A phenylalanine on a loop just past a helix was the landmark of this site, touched by both CDR1 and CDR3 of the starting nanobody. The target was a bacterial toxin 50 domain-containing protein from Staphylococcus, possibly just one domain of it. All structures were modelled, and every gain, loss or tie in binding was computed rather than measured.

Target: MKGKQTPSYTLLKNDELNKMLNQKFGTGRLIIENERKWKNKEIINFGQIIGKYYIDGKFIETKWGTVHYSKTGSHIIPNGKEGK

Starting nanobody: QVQLVESGGGLVQPGGSLRLSCAASGSIFSLSVMGWYRQAPGKQRELVAHIYSNGNTYYADSVKGRFTISRDNAKNTVYLQMNSLKPEDTAVYYCNELTFAGPGGGSFGRRAYESWGQGTQVTVSS

Co-folded model of the target and the binder:
């Protein structure tokens, strides 16, 4: 396994994250490109720490994640407040 | 299969009002995100408004303060109240629904499905 990633990572098991997502989908902010096209992404405040994201050389805890929807399901990318 | 049927379009003078309706069937409406888009002749379709499953709303800047989106989950219907209409609002208005269904077979999260109605014409002219 290579060393630690610089990208974000979750702190919760998939079962726990999935339960939270099942209560939150469709309640966040849809990402609409130029007011024309939904990008299959939703920014959600999960209300509790779900992971960490990397900025300025540090990993920071966050309650925020972007849900990426696909034809096979979805996944969550932790990020800064409001998707930053 | 989701079906979306728009109604309430028509011809109206500038400054007038119209109320559009969109009846949905074949989905769990209360869990959906409903929206209105519009397409003027020669232009790309653009977002007008969304109403989320929790009741939160979003409006395009061009319609804020004039249009109000609402939903009635008992009737599986979303509405667009359009006030202070301008010629620039002339377009075909389309109802849009995002539904979220489980992936089945143990995959993580949910799939999202986007459905569109056939559209209703709104014409604002003197």
């Amino acid at each position: 396994m290579k060393g630690k990633q610089t990208p974000s990572y979750t702190l919760l098991k998939n079962d726990e994250l999935n339960k939270m997502l099942n209560q939150k989908f469709g309640t966040g902010r849809l990402i609409i490109e130029n007011e024309r096209k939904w990008k299959n992404k939703e920014i959600i405040n999960f209300g509790q720490i779900i992971g960490k994201y990397y900025i300025d050389g540090k990993f920071i805890e966050t309650k925020w994640g972007t849900v990426h929807y696909s034809k096979t399901g979805s996944h969550i990318i932790p990020n800064g407040k409001e998707g930053k | 299969q989701v079906q979306l049927v728009e109604s309430g379009g028509g011809l109206v003078q500038p400054g007038g009002s119209l109320r559009l309706s969109c009846a949905a069937s074949g989905s769990i409406f209360s869990l959906s995100v409903m929206g209105w888009y519009r397409q003027a002749p020669g232009k790309q379709r653009e977002l007008v408004a969304h109403i989320y499953s929790n009741g939160n709303t979003y409006y395009a800047d061009s319609v804020k303060g004039r249009f109000t989106i609402s939903r009635d989950n008992a009737k599986n219907t979303v509405y667009l109240q359009m006030n202070s209409l301008k010629p620039e609002d002339t377009a075909v208005y389309y109802c849009n629904e995002l539904t979220f269904a489980g992936p089945g077979g143990g995959s993580f999260g949910r799939r999202a499905y986007e459905s569109w109605g056939q559209g209703t014409q709104v014409t604002v002219s003197s």

Numbering ran sequentially along each chain, not by an antibody scheme. The landmark was the target's Phe25. Each candidate carried edits to the nanobody and was compared with the template, the best design up to that point.

The first candidate was Phe100Gly/Phe108Tyr, in CDR3. Phe100 had rested on the target's Phe25, Gly26 and Tyr69, and Phe108 on Asn14, Leu17, Asn18 and Ile76, with a backbone hydrogen bond to Ser74. The pair was predicted to impair binding severely and was dropped. No reliable pose emerged. Removing the ring at 100 was a plausible cause, though the edits could not be separated.

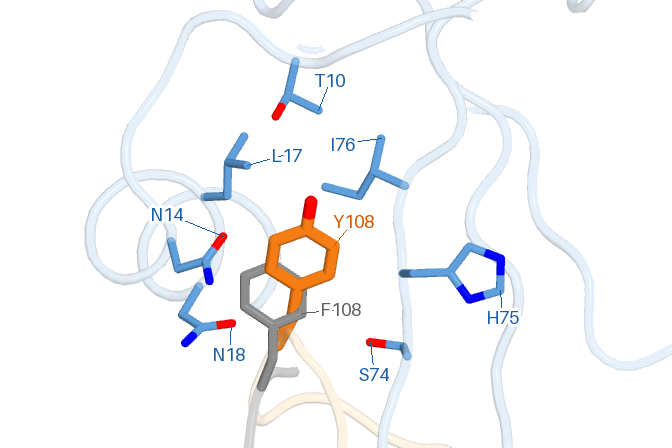
Phe108Tyr near the target's Asn14, Leu17, Asn18 and Ser74, with the old side chain gray, the new one orange and target residues blue. These views use one predicted model apiece and draw its polar contacts as dashes; the discussion ignores those that don't recur across predictions.

Leu98Ile altered a CDR3 residue lying against the target's Leu30 and Trp38. It was predicted to improve binding and became the template. Isoleucine kept both partners, while the nanobody's His50 lost touch with the target's Ile32. The contacts did not explain the gain, but a side chain branched at its beta carbon may have fitted this hydrophobic patch better.

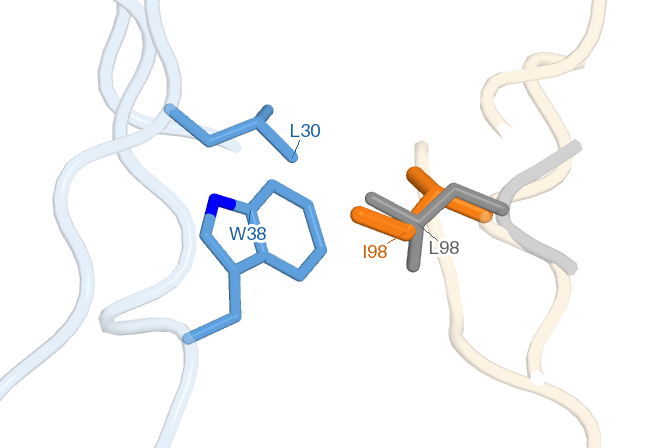
Leu98Ile beside the target's Leu30 and Trp38.

Next came Tyr52His/Phe100Tyr/Arg111Leu. Tyr52, in CDR2, had covered the target's Gly28, Arg29 and Leu30 and hydrogen-bonded to the Leu30 backbone. Phe100 had its original partners, and Arg111 lay on the target's Lys71 and Thr72. Predicted binding was essentially unchanged, so the template stayed. His52 bonded to the Gly26 and Gly28 backbones instead, Tyr100 added a hydrogen bond to Glu42, and Leu111 also reached Gly73. The nanobody's Ala112 lost its backbone bond to Ser70, so gains and losses may have cancelled.

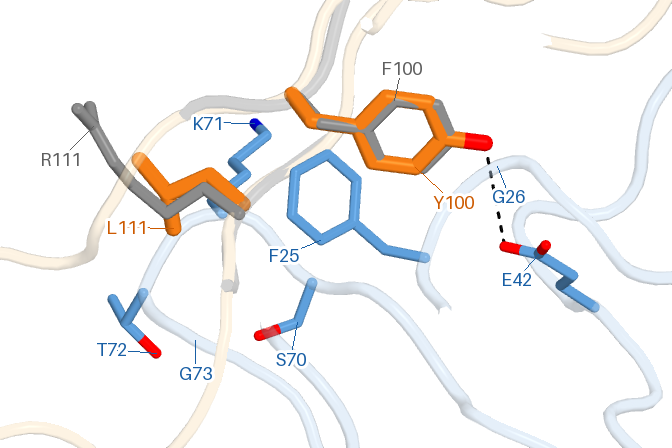
Phe100Tyr and Arg111Leu with the target's Phe25, Glu42, Lys71 and Thr72.

In Ser107Glu/Phe108Leu/Ala112Ile, the serine had only grazed the target's Thr72, the phenylalanine had spanned Asn14, Leu17, Asn18, Ser74 and His75, and the alanine had touched Trp38 and Tyr69 while bonding to Ser70. A large predicted impairment ruled the candidate out. Glu107 gained a hydrogen bond to Asn14, but Leu108 left the helix, keeping only His75 and the Ser74 bond. Ile112 added packing on Ser70, and its bulk may have displaced its neighbours, since the nanobody's Ile98 lost Leu30 and Glu114 lost Trp38.

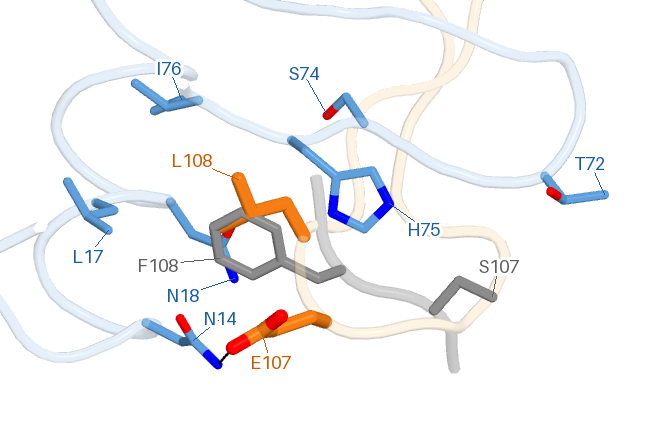
Phe108Leu and Ser107Glu near the target's Asn14, Asn18, Ser74 and His75.

Leu31Tyr changed a CDR1 residue that leaned on the target's Phe25. It was predicted neither to improve nor to impair binding appreciably, and was not kept. Tyrosine made the same contact, suggesting that either an aliphatic or an aromatic group could cover this side of the ring.

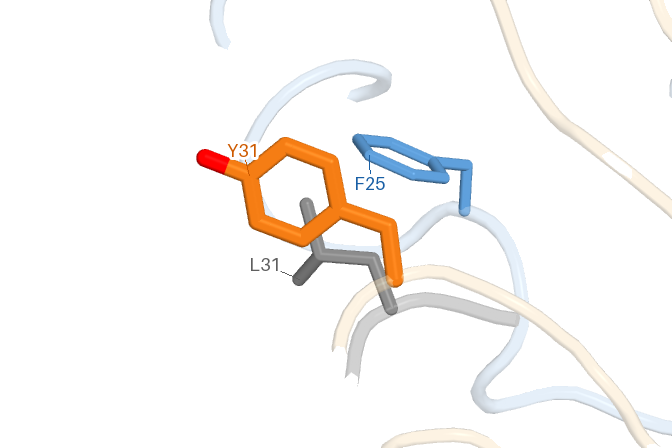
Leu31Tyr against the target's Phe25.

Phe108Tyr was then tried alone, on the ring that bridged the target's helix and its Ser74 and His75. Predicted binding held about level, and the template stood. Tyrosine kept the Ser74 backbone bond but none of the packing, so that packing was perhaps less important than it looked. This also pointed to Phe100Gly as the first candidate's likelier problem.

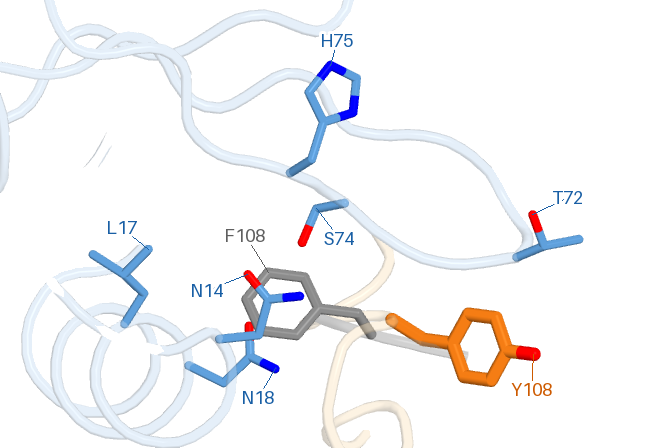
Phe108Tyr with the target's Asn14, Leu17, Asn18, Ser74 and His75.

Ser53Leu/Ser107His replaced a CDR2 serine hydrogen-bonded to the backbone of the target's Gly26 and the serine skimming Thr72. Together they were predicted to improve binding, and both were carried forward. Leu53 kept the backbone-to-backbone bond and packed against Phe25 and Gly26, while the backbone of His107 bonded to Asn18. Burying more of Phe25 was a reasonable explanation, although neither edit was tested alone.

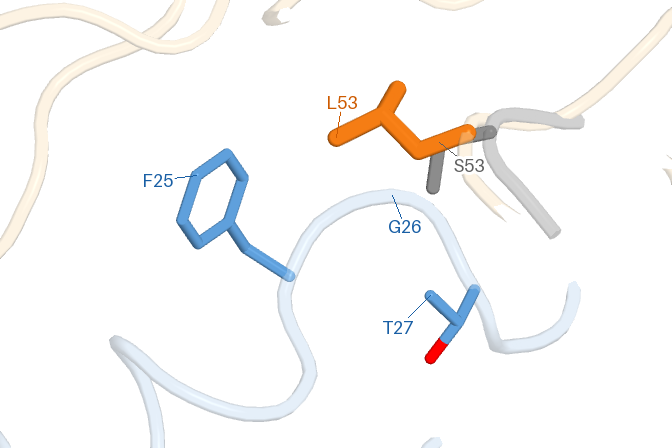
Ser53Leu beside the target's Phe25, Gly26 and Thr27.

Leu53Pro/Gly104Asp changed that new leucine on Phe25 and Gly26, plus a CDR3 glycine whose backbone bonded to the target's Asn22. The candidate was discarded, with binding predicted to be badly impaired. Proline, which has no amide hydrogen, lost the Gly26 bond and the Phe25 contact, and Asp104 found no lasting partner. CDR2 also let go of the target's Thr27. Both loops may have needed the backbone geometry that these edits disturbed.

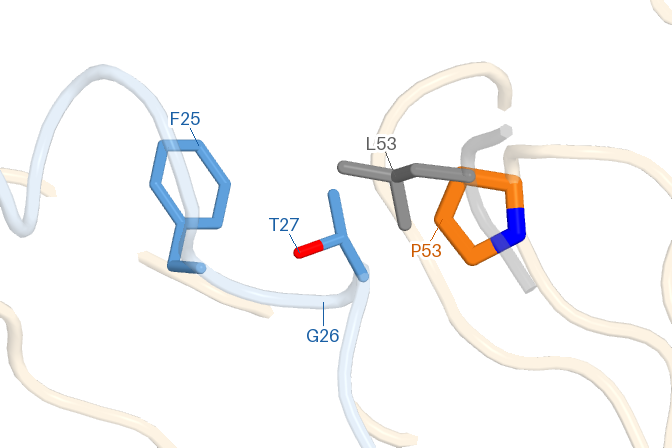
Leu53Pro beside the target's Phe25, Gly26 and Thr27.

Val33Ile/Ile98Val/His107Gln followed. Val33, in CDR1, had touched the target's Gly26 and Leu30, Ile98 by then touched only Trp38, and His107 had its bond to Asn18. The prediction was improved binding, making this the template. Ile33 kept its partners, Val98 reached both Leu30 and Trp38, and Gln107 merely brushed Thr72, to which the nanobody's Gly104 now made a backbone bond. Enlarging one side chain while trimming another may have evened the packing around Leu30.

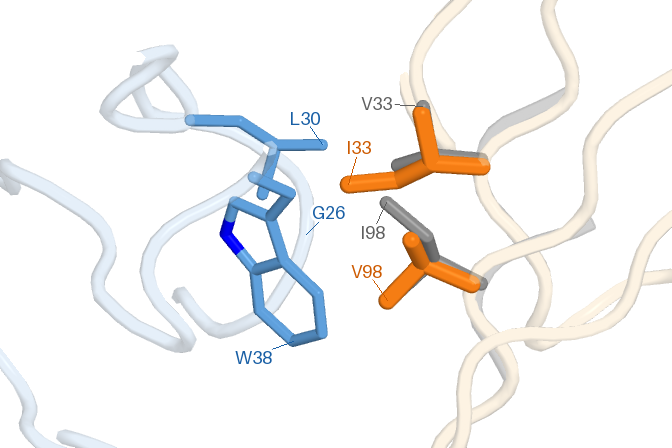
Val33Ile and Ile98Val around the target's Gly26, Leu30 and Trp38.

Asn56Asp/Phe108Trp/Ala112Gly involved an asparagine at the fringe of the target's Thr27, the helix-facing ring, and the alanine on Tyr69 and Ser70. This was predicted to impair binding heavily and was set aside. The nanobody adopted a different pose, with neither Asp56 nor Trp108 in steady contact and Gly112 bonded to the Lys71 backbone. A bulkier ring or a floppier loop could have unseated CDR3.

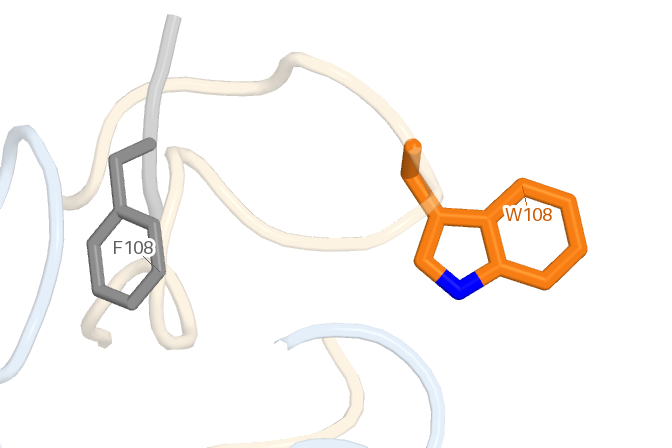
Phe108Trp with the two binders superposed and no target residue close enough to draw.

Phe100Leu/Phe108Asp/Gly109Ser replaced the ring on the target's Phe25 and Tyr69, the ring on its helix, and a glycine bonded through its backbone to Asn18. Predicted binding fell sharply, and the edits were rejected. Leu100 touched Leu21, Phe25 and Tyr69, Ser109 bonded to Asn22, and Asp108 had no stable contact, losing even the Ser74 bond. Charge probably suited the surface near Leu17 poorly. The nanobody's Asp61 also ended up near the target's like-charged Glu35.

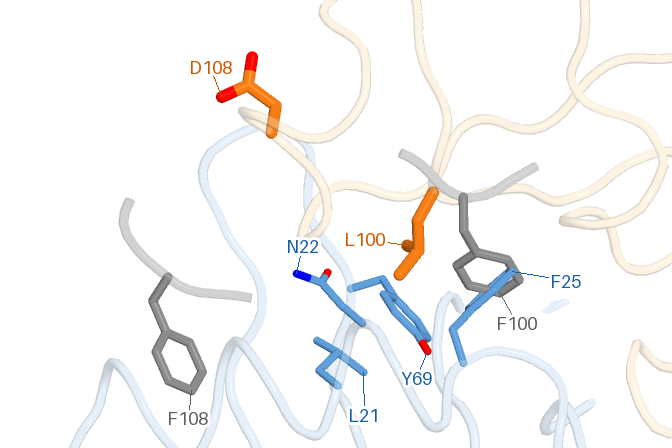
Phe108Asp and Phe100Leu, binders superposed, with the target's Leu21, Asn22, Phe25 and Tyr69.

Arg110Gln/Arg111Leu/Glu114Met edited the end of CDR3. Arg110 had lain on the target's Phe25 and hydrogen-bonded to Asn22 and Ser74, Arg111 had covered Lys71 and Thr72, and Glu114 had touched Trp38. The set was predicted to impair binding greatly and went no further. Gln110 kept Phe25 and Ser74 and reached Leu21 but lost Asn22, Leu111 shifted to Thr72 and Gly73, and Met114 stayed on Trp38. Since Arg111Leu had appeared in a neutral candidate, suspicion fell more on the other edits.

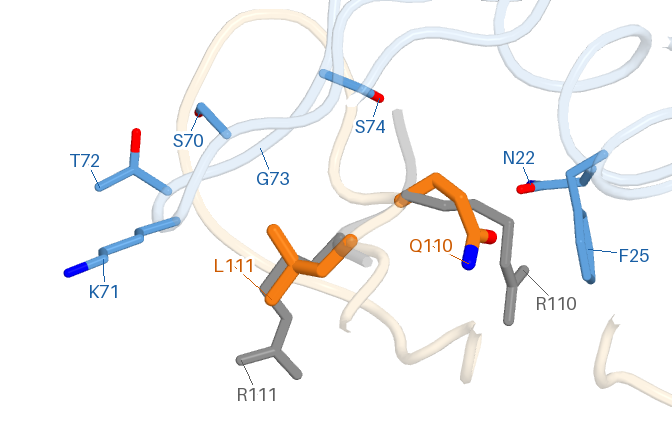
Arg110Gln and Arg111Leu with the target's Asn22, Phe25, Lys71, Thr72 and Ser74.

Val98Leu restored the original residue at the position facing the target's Leu30 and Trp38. It was predicted to impair binding, so valine stayed. Leucine touched the same pair, but the nanobody's Tyr52 lost Arg29 and its bond to Leu30, and Gly104 lost its bond to Thr72. Leucine's shape may have nudged the loops out of place, consistent with the earlier preference for beta branching.

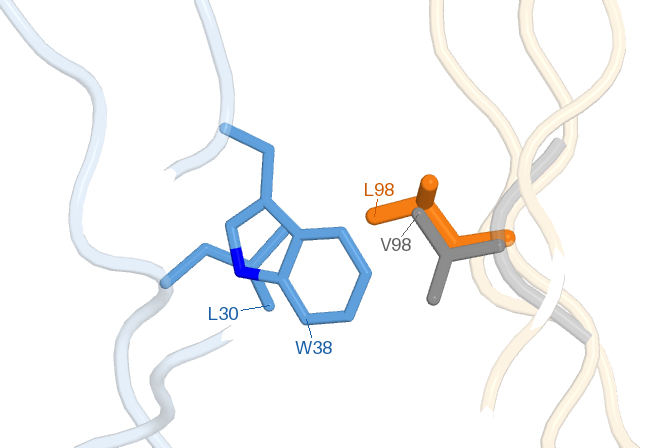
Val98Leu beside the target's Leu30 and Trp38.

Leu53Phe/Gly104Pro/Arg110Ser altered the leucine on the target's Phe25 and Gly26, the glycine bonded to Thr72, and the arginine spanning Asn22, Phe25 and Ser74. A steep predicted loss of binding left the template in place. Phe53 still packed but lost the Gly26 bond, and Pro104 made no steady contact. Ser110 kept the Asn22 and Ser74 bonds without covering Phe25, hinting that arginine's long chain mattered as well as its polar tip.

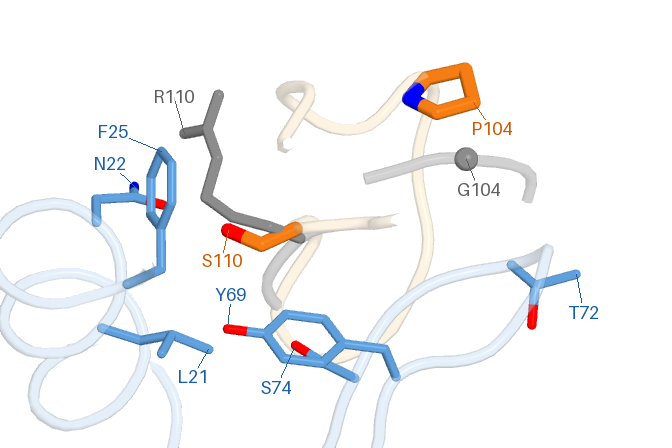
Arg110Ser and Gly104Pro with the target's Asn22, Phe25, Thr72 and Ser74.

Tyr52Phe/Pro103Ser changed the tyrosine that lay on the target's Gly26, Gly28, Arg29 and Leu30, bonding to the Leu30 backbone, and a proline that scarcely met Thr72. The pair was predicted to impair binding drastically and was not adopted. The complex could not be modelled with confidence. Unlike the histidine tried earlier, phenylalanine has no side-chain hydrogen-bond donor, though losing proline's stiffness could also have been responsible.

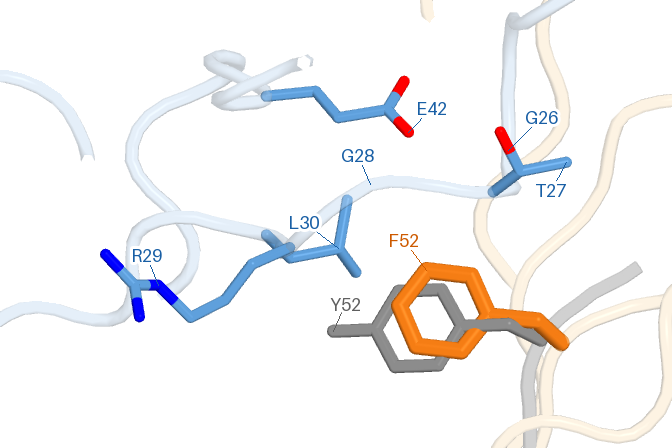
Tyr52Phe, laid onto the template's pose, with the target's Gly26, Gly28, Arg29 and Leu30.

Phe100Gly/Phe108Val/Gly109Phe replaced the rings on the target's Phe25 and helix, along with the glycine bonded to Asn18. Binding was predicted to suffer greatly, and the template was retained. Gly100 hardly reached Phe25 and Val108 hardly reached Asn18. Phe109 packed on Asn18, which apparently could not make up for the missing rings.

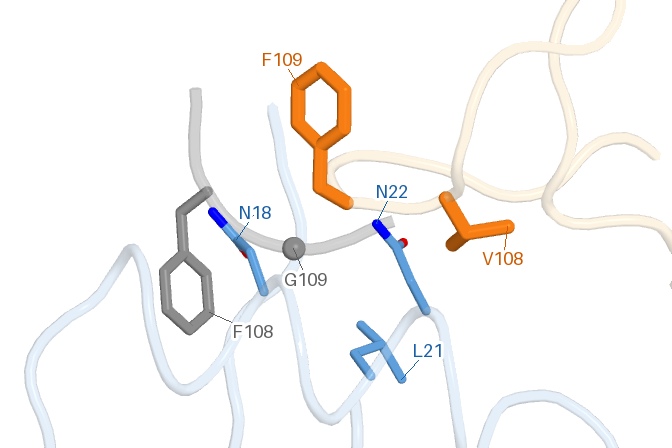
Phe108Val and Gly109Phe, binders superposed, with the target's Asn18, Leu21 and Asn22.

The best design overall was the Val33Ile/Ile98Val/His107Gln candidate, which differed from the start by Val33Ile/Ser53Leu/Leu98Val/Ser107Gln. It had a confidently modelled interface and was predicted to bind far better than the starting nanobody.

Final nanobody: QVQLVESGGGLVQPGGSLRLSCAASGSIFSLSIMGWYRQAPGKQRELVAHIYLNGNTYYADSVKGRFTISRDNAKNTVYLQMNSLKPEDTAVYYCNEVTFAGPGGGQFGRRAYESWGQGTQVTVSS

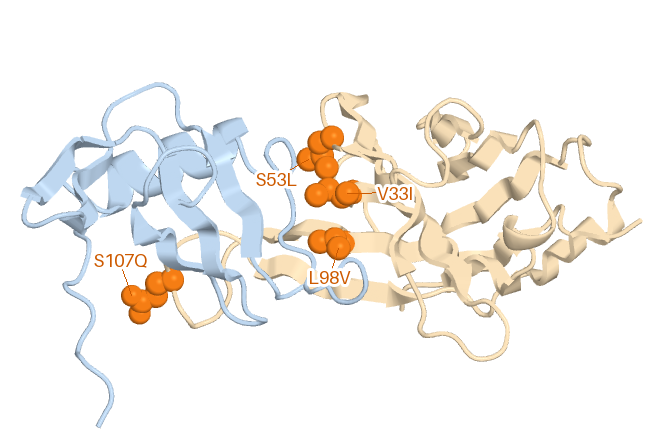
The final complex, with the target pale blue, the binder pale orange and side chains that differ from the start as orange spheres.

The predictions favored enclosing the target's Phe25 with hydrophobic residues at nanobody positions 31 and 53, an aromatic ring at 100 and arginine at 110. Against the target's Leu30 and Trp38, they favored beta branching at 98, best as valine alongside Ile33. The target's Gly26 to Leu30 loop appeared to want a ring able to donate a hydrogen bond at 52 and an intact backbone bond from 53. Phenylalanine or tyrosine served at 108, both keeping the bond to the target's Ser74. The clearest thing to avoid was leucine at 98. Evidence from combined edits also argued against losing the rings at 100 and 108, putting tryptophan at 108 or proline at 53, and replacing Pro103, Gly104, Gly109, Arg110 or Ala112.